Designing a minibinder for the Gfa-like protein of Hyphomicrobium

The surface this binder covers on the Hyphomicrobium Gfa-like protein spans several strands, part of a helix and a set of loops, including a proline-rich tail. The binder, 77 residues long, meets it with two helices.

Target sequence: MADIFASGGCLCGAVTFTVAAPPTVMSQCCCTDCQHISGAGHLSIARFKRGDLEVSGQPKTHSMKADSGNAMTRYFCPDCGSRLFSETTGRPGIIGIVAGAFDDNSWFKPDMVIFKSSQPVWDITSCDVPGYETMPPPT

Starting binder: SQEELLAMERWTIVMDEIADEHIDMAQSKIERLENNPNRSPKQRAKLVRLQALLREEEGFRDMYRARREELRAARAA

The two are predicted to dock like this:
Amino acid sequence: MADIFASGGCLCGAVTFTVAAPPTVMSQCCCTDCQHISGAGHLSIARFKRGDLEVSGQPKTHSMKADSGNAMTRYFCPDCGSRLFSETTGRPGIIGIVAGAFDDNSWFKPDMVIFKSSQPVWDITSCDVPGYETMPPPT
Amino acid sequence: SQEELLAMERWTIVMDEIADEHIDMAQSKIERLENNPNRSPKQRAKLVRLQALLREEEGFRDMYRARREELRAARAA
């Protein structure tokens, strides 16, 4: 049996996935773009080496090109609309997976919370981790 | 240690990528607003806020890129 760190999928089960190793970085972002993307007060996302991800089913994509020439791609289930993954061609070895897509996400503990200045008053994020008004300074 | 430096470099690369995503989205929104000759007072205020956000994010991206080069140099020494 191959080692699997975690598994998940969309609401309807048409798209499923596994990751073979733990995430490299986990974060919560409260910026208004992440509010729009998630439909919540923040986006919770775990980033993995793309080579650790295996997907079953046919997720649909939406891509936006930046002026840099990089394409930002979001993956979702075409049958139910569930958001699953995101990546950019500027970083082809890294895939972001929304924390809510995992069957068991009890391991999700963000390394940081960013853009707290935009967090809605009704929203709550992790309290025992570094929080930043916008982006963290380099360390 | 080399392991710590590599971990810090990986973190810095992820932060650079997040900042780039924010920059790209802010630029797209700014362009849309600048191309609208009939901007409302609310839309004009949004444009000012987006321009400030863009400058802030570009500052962070520049800092992450400079830090990454420092970490690469430290690993090579």

All structures and binding effects here are model predictions, so experiments might show something different. Each trial alters the best binder so far, called the template, and is compared with it.

Binder Glu57, in the second helix, rests against target Phe115. What happens on changing Glu57 to Trp?

Result: Predicted affinity decreases. The tryptophan cannot be placed reliably, which may mean the site accommodates its large ring poorly.

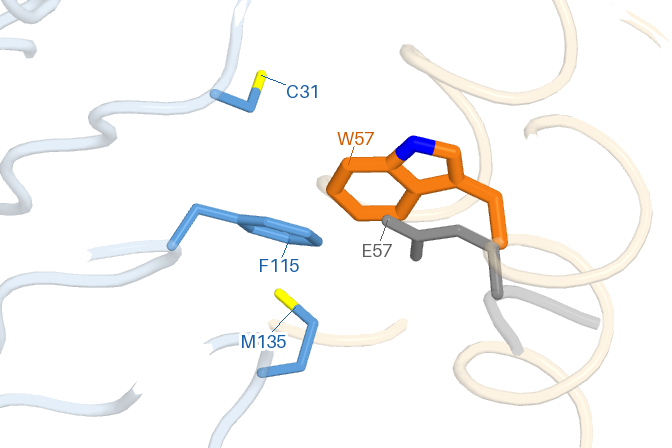
Glu57 to Trp, with the old side chain gray, the new one orange, and target Cys31, Phe115 and Met135 blue. Dashes in these pictures mark polar contacts in a single prediction; the description keeps to bonds found in a majority of the models.

In the first helix, binder Glu17 lies against target Arg91. How does Glu17 to Ala fare?

Result: The variant ranks higher and becomes the template. Alanine still touches Arg91, while binder Trp11 and Val14 gain contact with target Val25 and Thr24, respectively. A smaller side chain may let the helix settle closer.

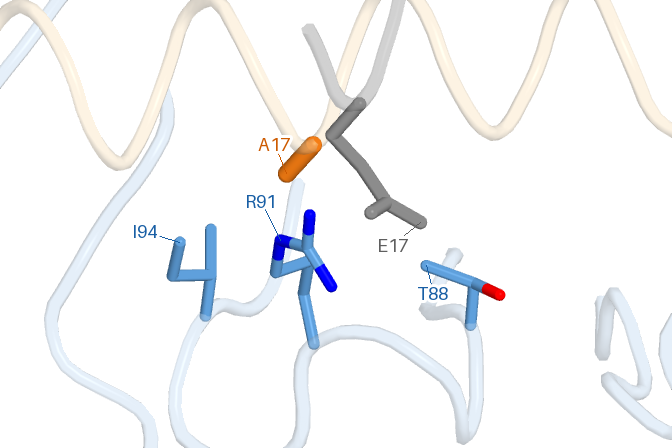
Glu17 to Ala, with target Thr88, Arg91 and Ile94.

Binder Glu21 now forms a salt bridge with target Arg47, and binder Arg65 sits near the likewise positive target Arg91. What follows from Glu21 to Ile plus Arg65 to Pro?

Result: The pair comes out behind in the prediction. Ile21 touches target Met72 but cannot form the bridge, and proline may distort the second helix. Either could be responsible.

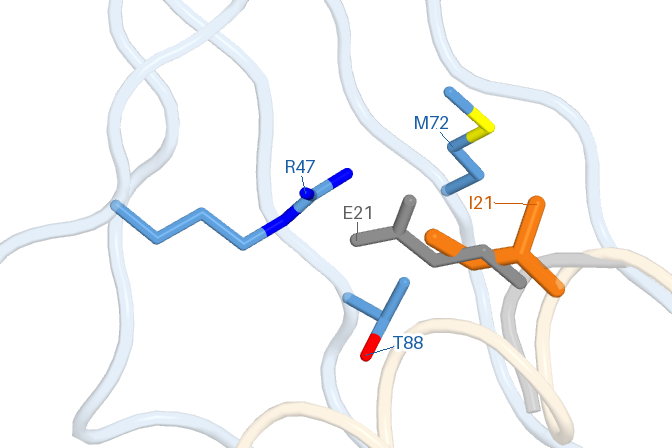
Glu21 to Ile, with target Arg47, Met72 and Thr88.

Back beside target Phe115, what does changing binder Glu57 to Arg do?

Result: This design is predicted to bind more weakly. Arginine bridges to target Asp33, but binder Leu53 leaves Phe115 and binder Glu56 loses its hydrogen bond to target Thr134. Those losses may outweigh the gain.

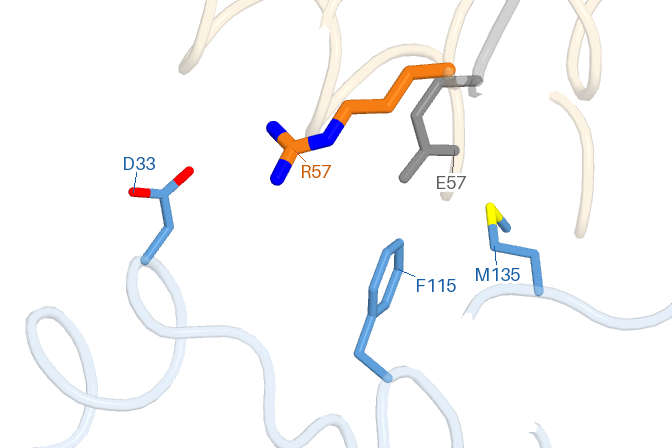
Glu57 to Arg, with target Asp33, Phe115 and Met135.

In the first helix, binder Arg10 grazes target Thr24, and binder Asp20 makes a salt bridge with target Arg91. What about Arg10 to Asp with Asp20 to Glu?

Result: Predicted affinity increases, and both changes join the template. Asp10 brushes target Lys49, possibly a better charge match, while Glu20 trades the bridge for contact with target Thr88. Their contributions cannot be separated.

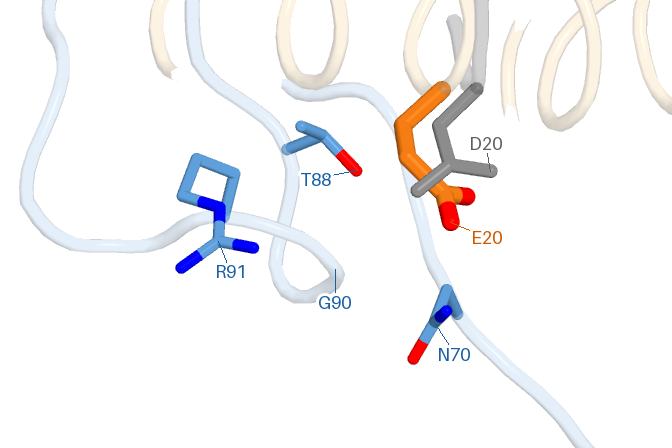
Asp20 to Glu, with target Asn70, Thr88, Gly90 and Arg91.

Binder Phe60, in the second helix, lies on Met135 and Pro136 of the target's tail. How does Phe60 to Tyr compare?

Result: The prediction is about level, so the template stays. Tyrosine adds a hydrogen bond to the Met135 backbone, perhaps only repaying the cost of taking its hydroxyl out of water.

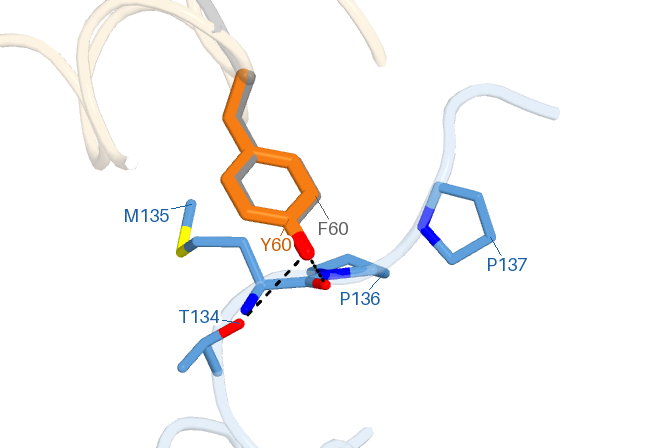
Phe60 to Tyr, with target Thr134 through Pro137.

Binder Asp16, in the first helix, forms a salt bridge with target Arg91. What comes of lengthening it, Asp16 to Glu?

Result: Predicted affinity holds roughly steady, and Asp16 stays. Glutamate touches Arg91 without the bridge, suggesting that this pairing contributes little.

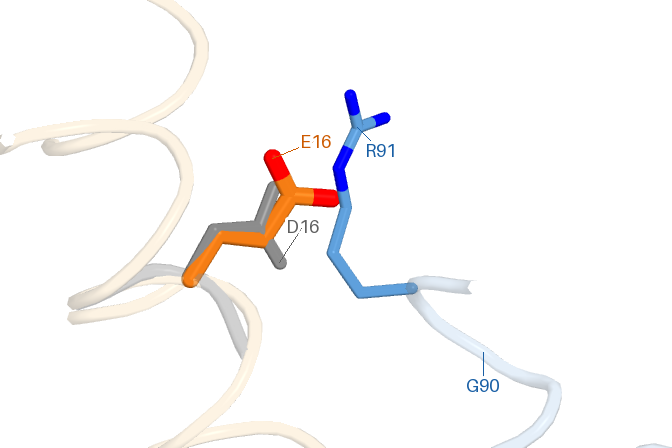
Asp16 to Glu, with target Gly90 and Arg91.

From the second helix, binder Glu56 hydrogen-bonds to target Thr134. What if its charge is reversed, Glu56 to Arg?

Result: A weaker binder is expected. Arginine still touches Thr134 but loses the hydrogen bond, so an acceptor such as a carboxylate probably suits this spot.

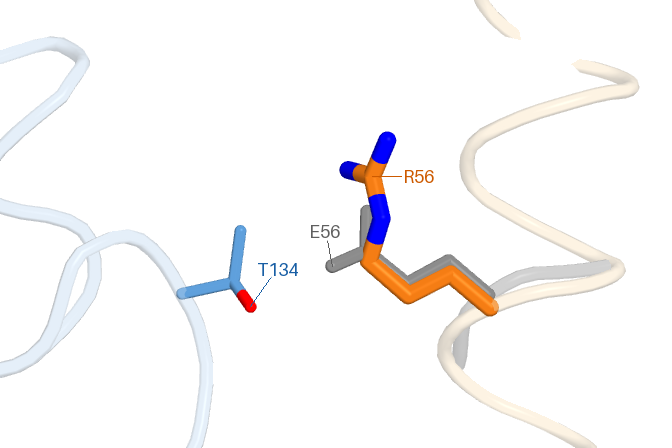
Glu56 to Arg, with target Thr134.

Binder Asp24, in the first helix, sits on target Asn70, Ala71 and Met72, hydrogen-bonding to the Met72 backbone and to target Thr88. Where does Asp24 to Ala rank?

Result: It ranks higher and is carried forward. Alanine keeps the packing without those bonds, while binder Gln27 gains a hydrogen bond to Asn70 and binder Lys29 reaches target Met64. Alanine favors helices and may avoid the cost of burying a charge.

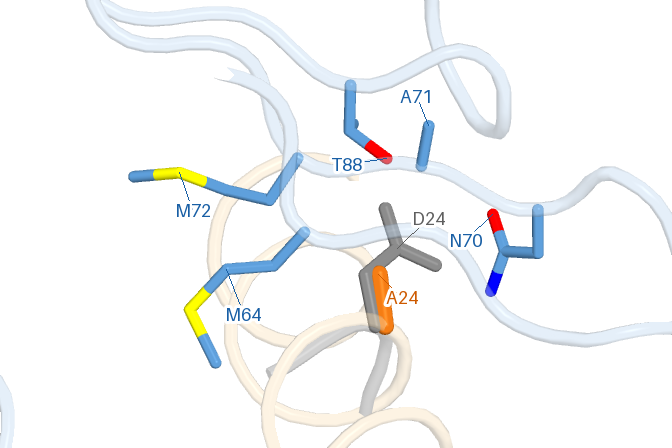
Asp24 to Ala, with target Met64, Asn70, Ala71, Met72 and Thr88.

Binder Ile18, in the first helix, contacts target Arg47 and Met135, and binder Glu56 still bonds to target Thr134. What do Ile18 to Trp and Glu56 to Leu do together?

Result: Predicted affinity decreases. Tryptophan also reaches target Ser27, Cys29, Ile45 and Ile114, but binder His22 leaves target Phe115, and leucine cannot hydrogen-bond to Thr134. Crowding, the missing bond or both may be at fault.

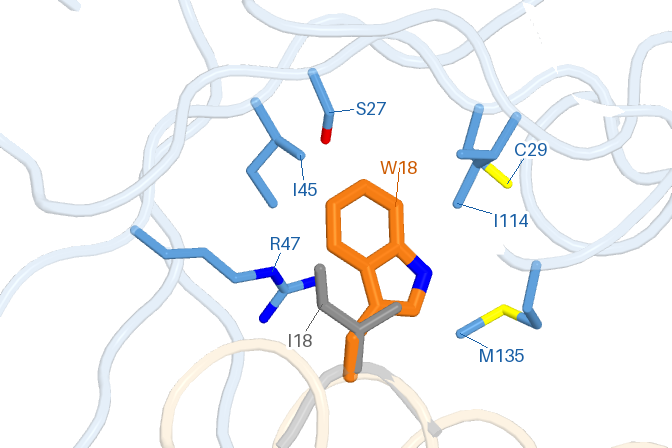
Ile18 to Trp, with target Ser27, Cys29, Ile45, Arg47, Ile114 and Met135.

Binder Trp11, in the first helix, touches target Val25, Pro136 and Thr139, while binder Glu57 adjoins target Phe115. How do Trp11 to Phe and Glu57 to Leu fare?

Result: The variant ranks about level, and neither change is kept. Phe11 meets target Val25 and Met112, and Leu57 meets target Met135. Both may be tolerated, or their effects may cancel.

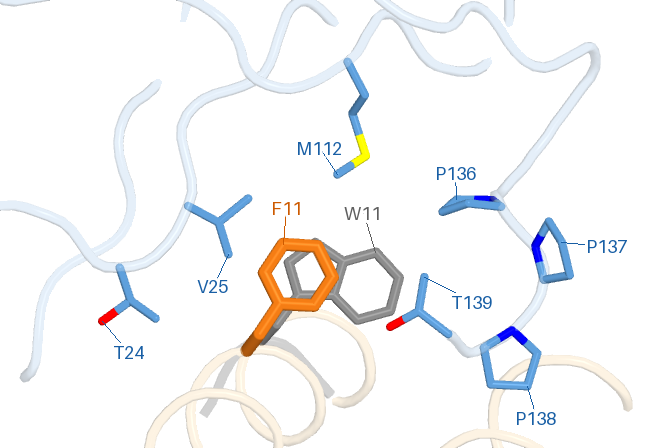
Trp11 to Phe, with target Val25, Met112 and Pro136 through Thr139.

Besides bridging to target Arg47, binder Glu21 now hydrogen-bonds to target Ser86. What is the effect of Glu21 to Trp alone?

Result: The design is predicted to bind more weakly. The ring contacts target Cys34, Ile37 and Met72, but both polar links vanish. Greasy contact apparently cannot replace them, consistent with the isoleucine trial.

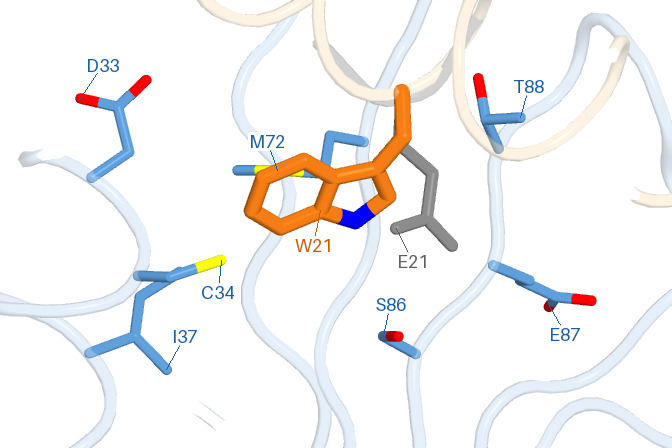
Glu21 to Trp, with target Cys34, Ile37, Met72 and Ser86.

Binder Glu31, in the first helix, bonds to the backbone of target Asp67, close to that residue's negative charge. What happens with Glu31 to Arg?

Result: Predicted affinity hardly moves, and the template stands. Arginine forms a salt bridge with Asp67 and bonds to the backbone of target Lys65. Binder Ala24 and Gln27 lose their links to target Asn70, possibly offsetting this.

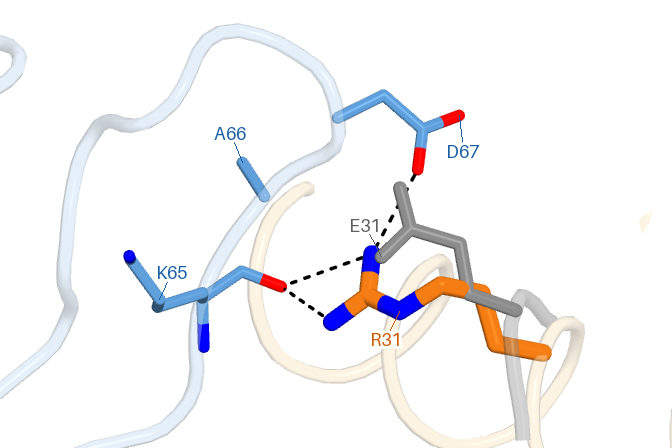
Glu31 to Arg, with target Lys65, Ala66 and Asp67.

Binder Met25, in the first helix, nestles among target Asp33, Met64 and Met72. Binder Tyr64, in the second, touches target Met135 and Pro138 and bonds to the backbone of target Pro136. What about Met25 to Phe with Tyr64 to Met?

Result: The pair comes out far behind in the prediction. Phe25 adds contact with target Ile37, while the binder's new methionine retains only Pro138. A loosened hold on the tail or an awkwardly rigid ring at position 25 could explain the drop.

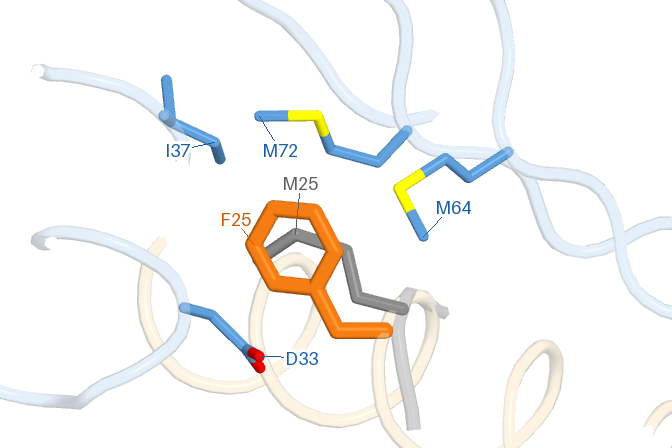
Met25 to Phe, with target Asp33, Ile37, Met64 and Met72.

Binder Trp11 still spans target Val25, Pro136 and Thr139. How does Trp11 to Leu compare?

Result: It ranks about the same, so tryptophan stays. Leucine only skims the target, suggesting that the large ring is dispensable.

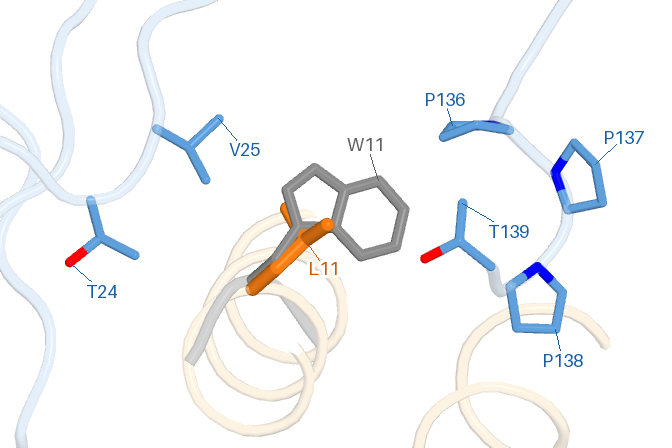
Trp11 to Leu, with target Thr24, Val25 and Pro136 through Thr139.

In the first helix, binder Met15 lies against target Met112 and Pro136, and binder Met25 against target Asp33, Met64 and Met72. What follows from Met15 to Phe plus Met25 to Lys?

Result: A far weaker binder is expected. Phe15 adds contact with target Val25, and Lys25 keeps the same neighbors without a salt bridge to Asp33. Burying a charge among methionines may be costly, though the ring could also contribute.

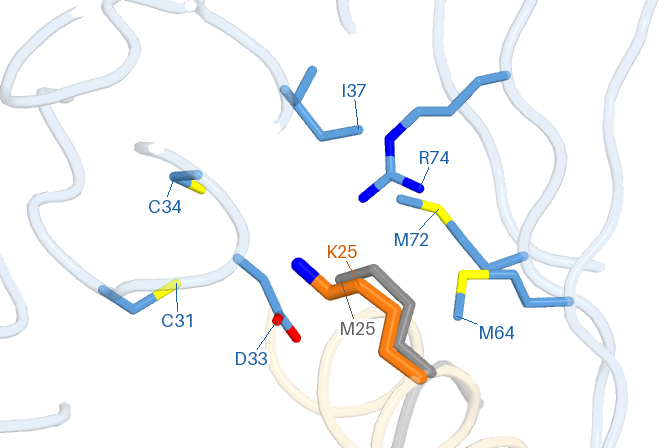
Met25 to Lys, with target Asp33, Ile37, Met64 and Met72.

The best design overall combines Arg10 to Asp, Glu17 to Ala, Asp20 to Glu and Asp24 to Ala. It ranks far higher than the start, and its interface is predicted with confidence.

Final binder: SQEELLAMEDWTIVMDAIAEEHIAMAQSKIERLENNPNRSPKQRAKLVRLQALLREEEGFRDMYRARREELRAARAA

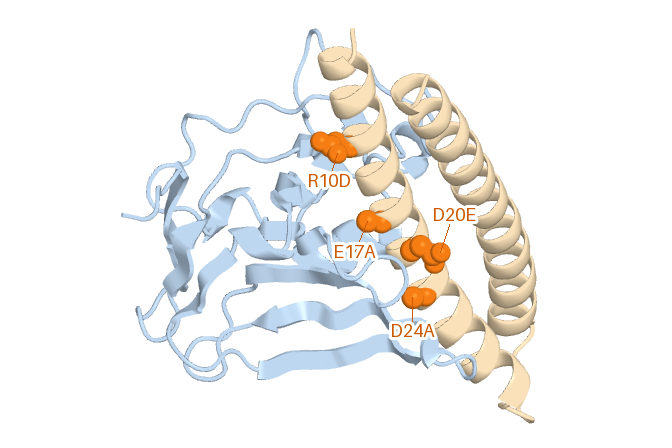
The final complex, with the target pale blue, the binder pale orange and side chains that differ from the start as orange spheres.

On the binder's first helix, the predictions favor small side chains at positions 17 and 24, flanking a glutamate at 21 that engages target Arg47 and Ser86. Asp10 and Glu20 are favored as a pair. On the second helix, they favor a hydrogen-bond acceptor at 56 for target Thr134.

Much of the packing appears to come from the binder's nonpolar Met15, Ile18 and Met25, and from its aromatic Phe60 and Tyr64 on the target's tail, although all but Phe60 are tested only in paired changes. Binder positions 11, 16, 31 and 60 tolerate the alternatives tried.

The predictions argue against hydrophobic replacements at 21, arginine at 56, and tryptophan or arginine at 57. Less certainly, they disfavor rings at 15, 18 or 25, lysine at 25, loss of the tyrosine at 64, and proline within the second helix.